# Refining a minibinder against Porphyromonas adenylate kinase

Target, adenylate kinase from Porphyromonas: MLNLLIFGAPGSGKGTQSKFLAEHYGIEHISTGDLLRGEVAEGSEMGHKVEALISQGNLVPDELILKILFDHINNIKDYKGLILDGFPRTIVQAKELIREFQDRSWKLPLLVALDVPEGQLMERLLVRSKVSGRSDDNEETISKRFRVYREQSEPIISYFEEQDYPLVSINGEGTIEGITQRLIDGIDKYTK

Starting design, a 63-residue minibinder: MTREEIRKILKEFAPKMPDEIIDAATDYLARNVPPDLTKEEYKREFIYLLLDQEAFMIILLSQ

The two are predicted to dock like this:
């Protein structure tokens, strides 16, 4: 069983690489944002609960996010592992994720960080904004995205490092194929 | 749909949501989603925005 947590700043290609890694290892790519949106879109019981919480002025609590995540995982047949994209985003979520893995006697996750210099990310995101025609994706707004990412991800990565969890940090510059190969090579060292 | 109309939809849906969040979400949606969505579609886009923690945090920082 191979379980991965993938981290990468906006524009790093994290989602694309997650899908390629999932295909290569035969594991499930899971985006918690997509799961939550899916529950709302199909009008499921959990989607109605999310709507009700927001209508009452509340945000979705970590407990509900974890329930949706693990309910989804429990419905996957022939499960060989997962790659979590965009989760955890808080220390509370990280601790609860580890507890769920321990309760199931699953191997603890390998952390994978996709590292790209902010200047290069800035260029990628500014080019993308010109194609979309949206004026709000300027240098200032993009810099706020980098700050949010650092403030969310650095404490989580530090938390895992302090617990002696393995971290694979990969240079995210270059072609999509080159980055994928570097990711595979780094992950294989841990698992082989 | 105008900014004022969008804000009214969000406030009707989530009257207890702090005005700071409603106003920031209204501005974000007015700029980032098609202007001809239905009332129910704007409500759904608001929910999606709050579920996207990156976008939500950016909204909070746009004080």
């Amino acid at each position: 069983m191979l379980n991965l947590l993938i981290f990468g700043a906006p524009g790093s290609g994290k989602g694309t690489q997650s899908k390629f890694l999932a295909e290569h290892y035969g594991i499930e790519h899971i985006s918690t944002g997509d799961l939550l949106r899916g529950e709302v879109a199909e009008g499921s019981e959990m989607g109605h609960k999310v709507e009700a919480l927001i209508s009452q002025g509340n945000l979705v609590p970590d407990e509900l996010i974890l329930k949706i995540l693990f309910d989804h995982i429990n419905n996957i047949k022939d499960y060989k592992g997962l790659i979590l994209d965009g989760f955890p985003r808080t220390i509370v979520q990280a601790k609860e994720l580890i507890r769920e893995f321990q309760d199931r006697s699953w191997k603890l996750p390998l952390l994978v960080a996709l590292d790209v210099p902010e200047g290069q990310l800035m260029e990628r995101l500014l080019v993308r904004s010109k194609v979309s025609g949206r004026s709000d994706d300027n240098e200032e707004t993009i810099s706020k995205r980098f700050r949010v990412y650092r403030e969310q991800s650095e404490p989580i990565i530090s938390y895992f490092e302090e617990q002696d969890y393995p971290l694979v940090s990969i240079n995210g510059e270059g072609t999509i194929e080159g980055i994928t190969q570097r990711l595979i090579d780094g992950i294989d060292k841990y698992t082989k | 749909m105008t900014r004022e109309e969008i804000r009214k939809i969000l406030k009707e849906f989530a009257p207890k949501m702090p005005d700071e969040i409603i106003d920031a979400a209204t501005d974000y949606l007015a700029r980032n989603v098609p202007p001809d969505l239905t009332k129910e579609e704007y409500k759904r886009e608001f929910i999606y925005l709050l579920l996207d923690q990156e976008a939500f945090m950016i909204i909070l920082l746009s004080q």

All structures and outcomes here are computed, and none is measured.

One side of the site is a largely hydrophobic patch around target L36, V40, V50, I54, L59 and V60. The binder covers it with F46, I47, Y48, L50 and L51 from helix 3, helped by F13, M17 and F56. The other side is more charged: binder helix 4 meets target R89, R145 and V148, while helix 2 reaches target R134 and D136. Each mutant is compared with the parent, meaning the best design so far.

## 1. D52A

Given D52A, the mutant is expected to fall short of the parent in binding the target. Binder D52, in the loop between helices 3 and 4, only grazes target R37. Alanine makes a backbone hydrogen bond to target R89, but elsewhere binder F46, F56 and I58 lose their packing against target I54, L59 and R145, respectively. Removing the carboxylate may shift how the flanking helices sit, at a cost the new bond does not repay. The parent keeps D52.

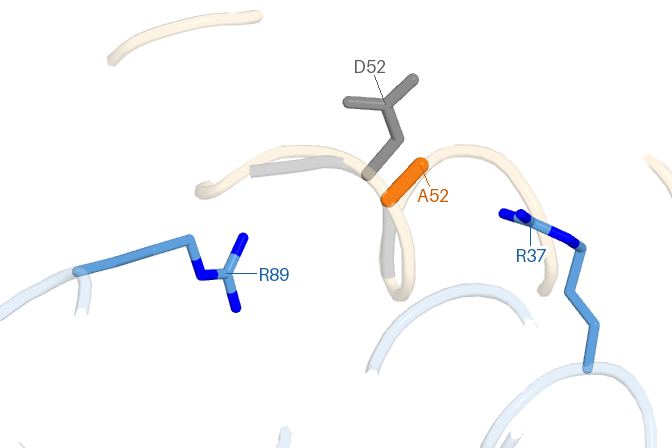
D52A beside target R37 and R89, with the old side chain gray, the new one orange and target residues blue. The close-ups each come from a single predicted structure, whose polar contacts are dashed; the discussion ignores those that don't recur across predictions.

## 2. F13M+N32S+E54Q+L61F

Think of F13M+N32S+E54Q+L61F as a large downgrade to predicted binding. In the parent, F13 rests against target E51, I54 and S55, N32 against target R134, and L61 against target V148. Binder E54 lies at the fringe of target P10, R89 and R145. The mutant cannot be placed reliably on the target. Losing an aromatic ring or a negative charge near arginines could matter, but no single substitution can be blamed, and none is kept.

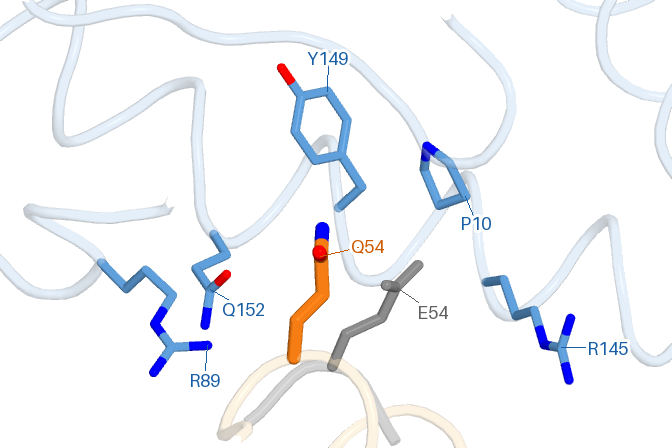
E54Q with target P10, R89, R145, Y149 and Q152.

## 3. F13L

Relative to the parent, F13L is predicted to bind worse. The phenylalanine in helix 1 lies across target E51, I54 and S55, whereas the leucine mutant has no dependable bound arrangement. Leucine is still hydrophobic, so the loss suggests that this surface prefers a broad, flat ring to a smaller branched chain. F13 stays.

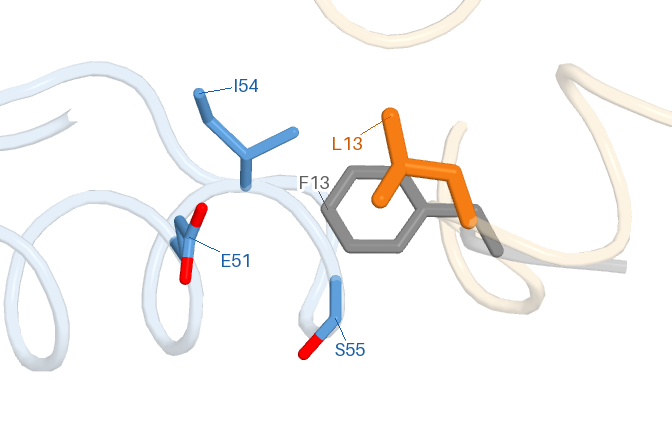
F13L with target E51, I54 and S55.

## 4. A14W+P15T+L51N+I58E

The A14W+P15T+L51N+I58E mutant, set against the parent, is modelled as a far weaker binder. Loop residue A14 originally contacts target S55, which P15 also skims. Binder L51 nestles among target L36, V50 and V60, and binder I58 leans on target R145. The mutant's placement is uncertain. A polar amide in the hydrophobic seat of L51 is a plausible cause, as is the bulk of tryptophan at 14, but their effects cannot be separated. The parent is unchanged.

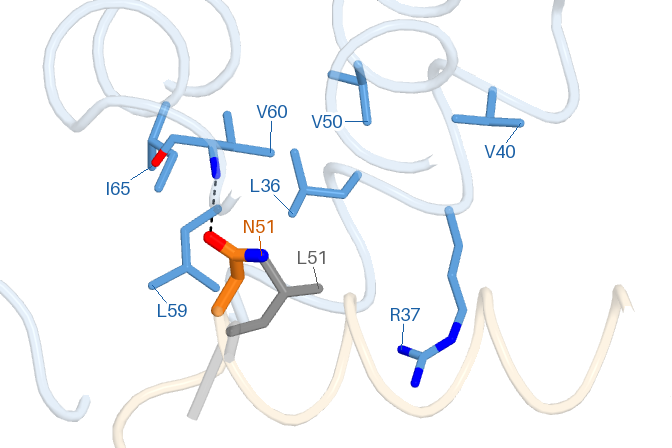
L51N with target L36, R37, V40, V50, L59, V60 and I65.

## 5. A30M+Y48K+Q53D+I58E

Of the two, the parent and the A30M+Y48K+Q53D+I58E mutant, the better predicted binder is the parent, by far. Binder A30 in helix 2 has no lasting target contact. Y48 lies against target R37 and V40, Q53 against target R89, and I58 against target R145. Acids at 53 and 58 look complementary to those arginines, while lysine at 48 could repel target R37. No trustworthy complex emerges to test either idea, and the set is dropped.

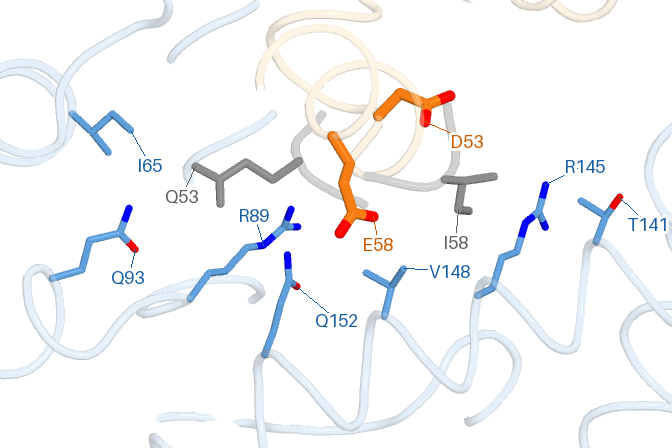
I58E and Q53D, laid onto the parent's pose, with target I65, R89, Q93, T141, R145, V148 and Q152.

## 6. M57Q

Given M57Q, the mutant is expected to surpass the parent in binding the target. This helix 4 position packs against target V148 both before and after, so the contacts do not explain the gain. Glutamine has a similar reach to methionine but a polar tip, which may better suit a surface where target Q152 is nearby. The mutant becomes the parent.

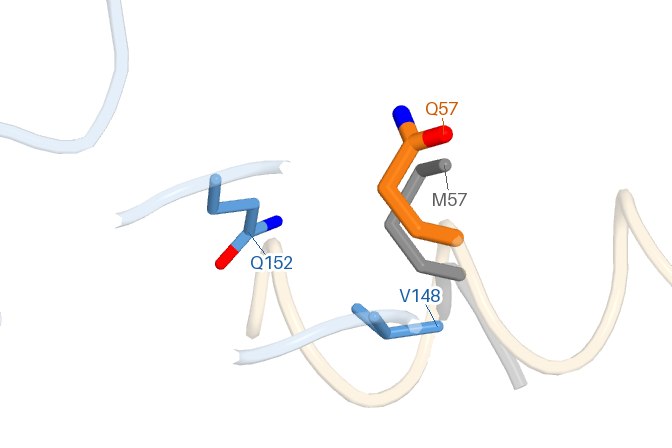
M57Q with target V148 and Q152.

## 7. K16F+P18H+N32Q+Y48E

Think of K16F+P18H+N32Q+Y48E as a steep downgrade to computed binding. Binder loop residues K16 and P18 only brush the target around Q56 and G57. In this parent, N32 hydrogen-bonds to target R134 and D136, and Y48 covers target R37 and V40. The mutant finds no convincing position on the target. A longer amide at 32 could misalign the hydrogen bonds, and glutamate at 48 gives up the ring's packing surface, though neither effect is isolated. Nothing is carried forward.

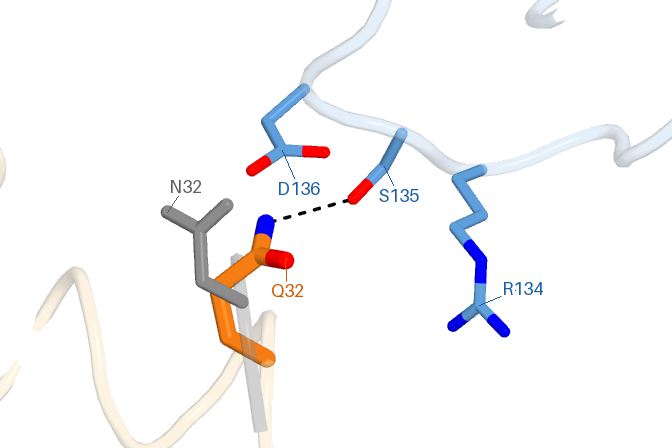
N32Q with target R134, S135 and D136.

## 8. Q57F

Relative to the parent, Q57F is expected to bind worse. Phenylalanine keeps the contact with target V148 and adds one with target Q152, but binder L51 loses touch with target V60. The rigid ring may nudge the binder off its seat on the hydrophobic patch, so a local gain in packing needs checking against the whole interface. Q57 remains.

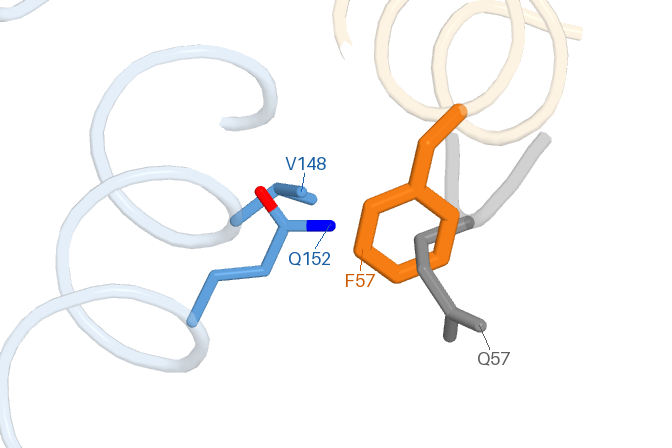
Q57F with target V148 and Q152.

## 9. P15T

The P15T mutant, set against the parent, is a weaker predicted binder. Both residues make only glancing contact with target S55, which leaves the loss unexplained. Proline restricts the backbone, and it may help hold the loop that presents binder A14 and M17 to the target. The parent retains P15.

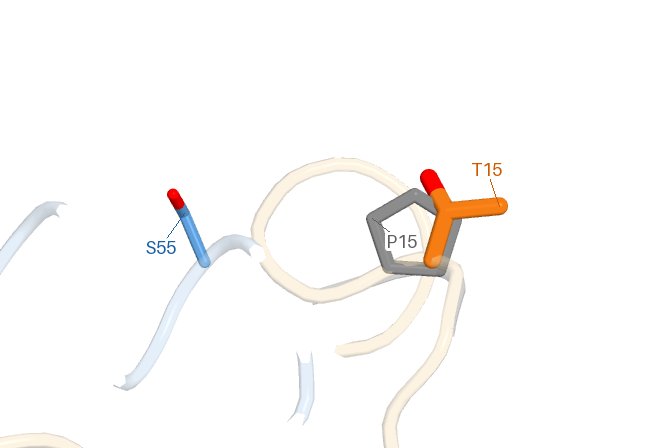
P15T with target S55.

## 10. P18Q

Between the parent and the P18Q mutant, neither is predicted to be the better binder. Binder P18 grazes target G57, and glutamine makes no persistent contact. That light touch appears dispensable, and this proline seems less important to the loop than P15. With no gain, P18 stays.

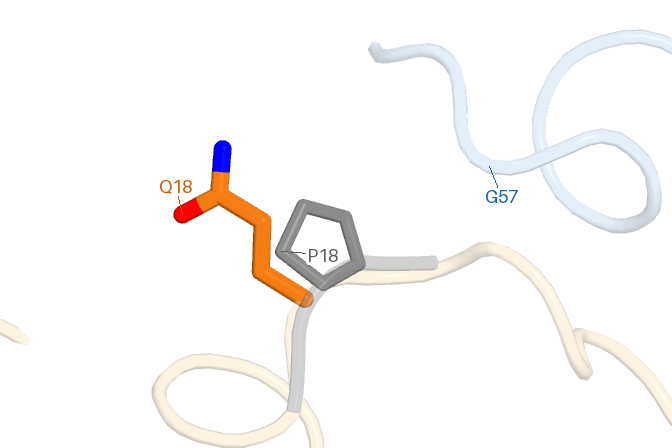
P18Q with target G57.

## 11. A55Q

Given A55Q, the mutant is expected to outdo the parent in binding the target. Binder A55 in helix 4 has no stable target contact, while the longer glutamine just reaches target R145. So faint a contact hardly accounts for the improvement, although a polar side chain may suit this charged edge of the site. Q55 joins Q57 in the new parent.

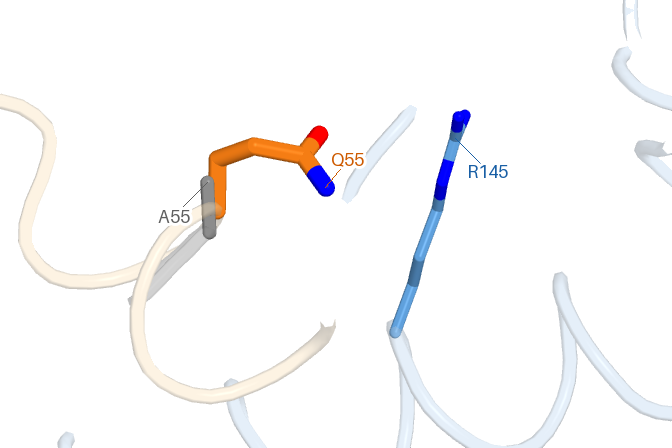
A55Q with target R145.

## 12. Y48F+F56L+I58V+L61E

Think of Y48F+F56L+I58V+L61E as an upgrade to predicted binding. The hydrophobic replacements trim side chains while keeping their partners: F48 still meets target R37 and V40, L56 meets target L59, and V58 meets target R145 and V148. Near the end of helix 4, L61 rests on target R147 in this parent. Glutamate turns that contact into a salt bridge, though it also sits near the like charge of target E151.

Elsewhere, binder F46 loses contact with target I54, and binder Q53 with target R89. The salt bridge is an appealing explanation for the gain, but the credit belongs to the set, which is carried forward whole.

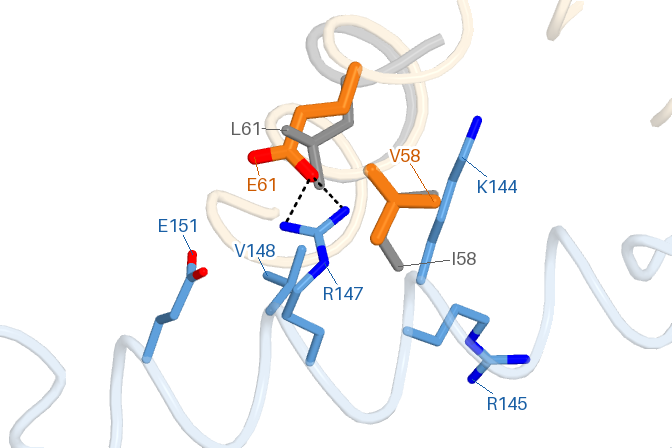
I58V and L61E with target K144, R145, R147, V148 and E151.

## 13. E12D

Relative to the parent, E12D is predicted to bind about the same. Neither acid at this helix 1 position engages the target consistently. Shortening the side chain while preserving its charge apparently matters little here, even next door to binder F13. The parent keeps E12.

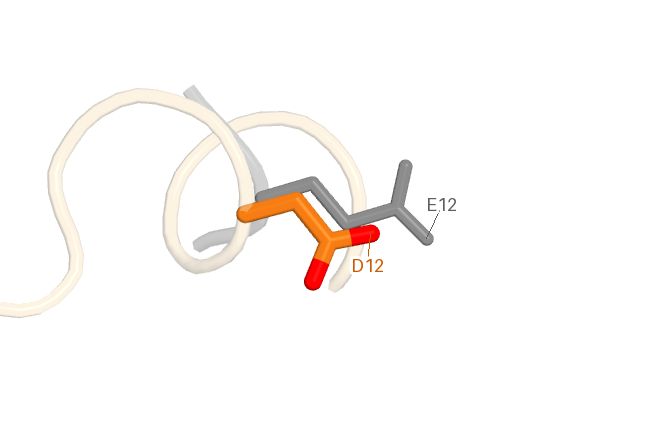
E12D, with no target residue close enough to be drawn.

## 14. D36T

The D36T mutant, set against the parent, is modelled as an equivalent binder. This loop position between helices 2 and 3 has no sustained target contact with either residue. Binder F46 regains its packing against target I54 without evident benefit, which suggests that this contact is marginal. The substitution is not adopted.

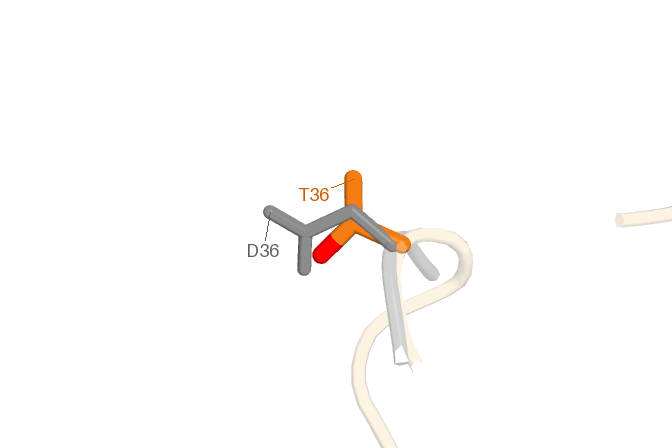
D36T, with no target residue near enough to show.

## 15. V58I

Of the two, the parent and the V58I mutant, neither has a clear edge in predicted binding. Restoring the original isoleucine in helix 4 preserves the packing against target R145 and V148, and binder F46 again reaches target I54. Either branched hydrophobic residue seems adequate, implying that the gain in mutant 12 comes mainly from its other substitutions. V58 stays.

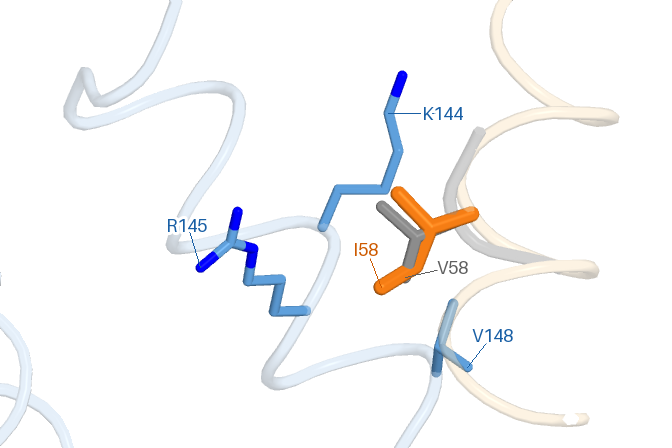
V58I with target K144, R145 and V148.

## 16. M17Y

Given M17Y, the mutant is expected to fall far short of the parent in binding the target. Tyrosine retains this loop residue's contacts with target I54 and G57 and adds a hydrogen bond to the backbone of target N58. Binder K16 also settles against target Q56. However, binder A14 leaves target S55, and binder L50 and L56 both lose target L59. The flexible methionine probably fits where a bulkier ring pries neighboring surfaces apart. M17 is retained.

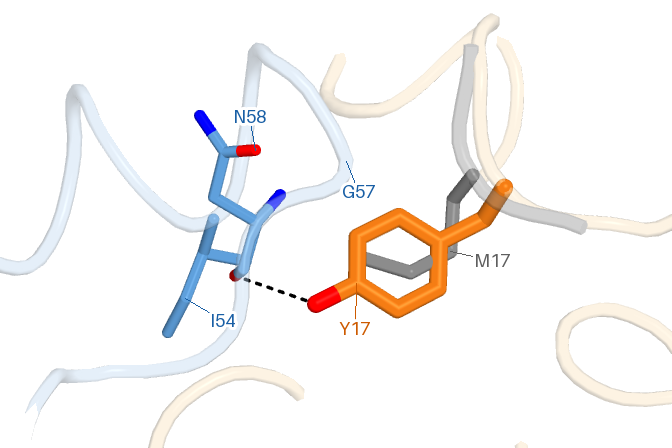
M17Y with target I54, G57 and N58.

## 17. D52Y

Think of D52Y as a large downgrade to modelled binding. In the current parent, loop residue D52 forms a salt bridge with target R89. Tyrosine instead packs against target G33 and R89 and hydrogen-bonds to the backbone of target T32 and G33. Binder K16 gains contact with target Q56, while binder L51 loses target V50. The new contacts apparently cannot offset the lost charge pair and disturbed packing. Since alanine also fares worse here, bulk is unlikely to be the whole explanation. D52 is kept.

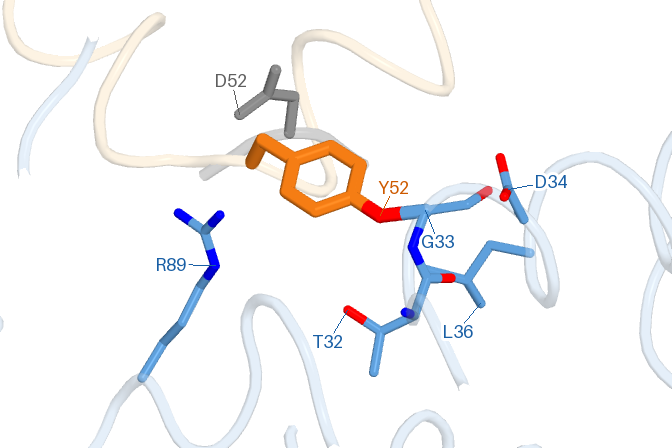
D52Y with target T32, G33, D34, L36 and R89.

## The final design

The best design is mutant 12, which carries Y48F+A55Q+F56L+M57Q+I58V+L61E relative to the start. It is predicted to bind far better than the starting design, and its interface is modelled with confidence.

Final sequence: MTREEIRKILKEFAPKMPDEIIDAATDYLARNVPPDLTKEEYKREFIFLLLDQEQLQVILESQ

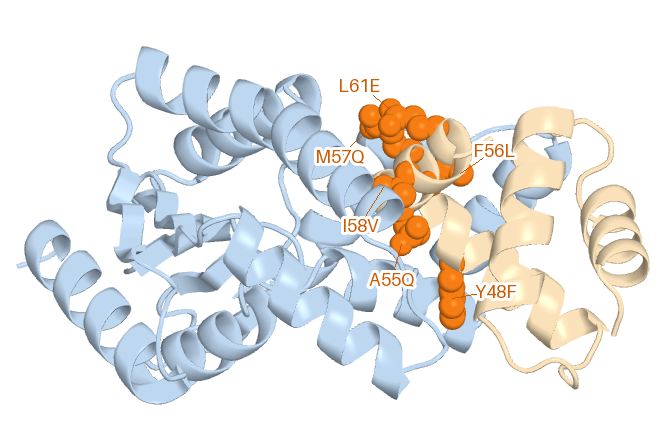
The final complex, with the target pale blue, the binder pale orange and side chains that differ from the start as orange spheres.

## What this target wants

The predictions favor a hydrophobic face on binder helix 3. I47, F48, L50 and L51, joined by L56, cover the patch formed by target L36, V40, V50, I54, L59 and V60. Polar or charged residues at 48 and 51 appear only in combinations that fare far worse, which calls for caution without proving them responsible. Beside target I54, the preferred binder residues are an aromatic F13 and a flexible M17, with proline at 15 between them.

On the charged side, the favored design pairs opposite charges: binder R31 with target D136, binder D52 with target R89, and binder E61 with target R147. Binder N32 rests against target R134. Glutamine is preferred at binder positions 55 and 57, and in the final complex Q57 hydrogen-bonds to target E151 and Q152 while packing against target V148. Valine and isoleucine serve equally at binder position 58.

The predictions argue against replacing binder D52 and against aromatic rings at 17, 52 or 57. Each ring tried there gains local contacts while the binder loses others on the hydrophobic patch, so favor substitutions that leave that packing in place.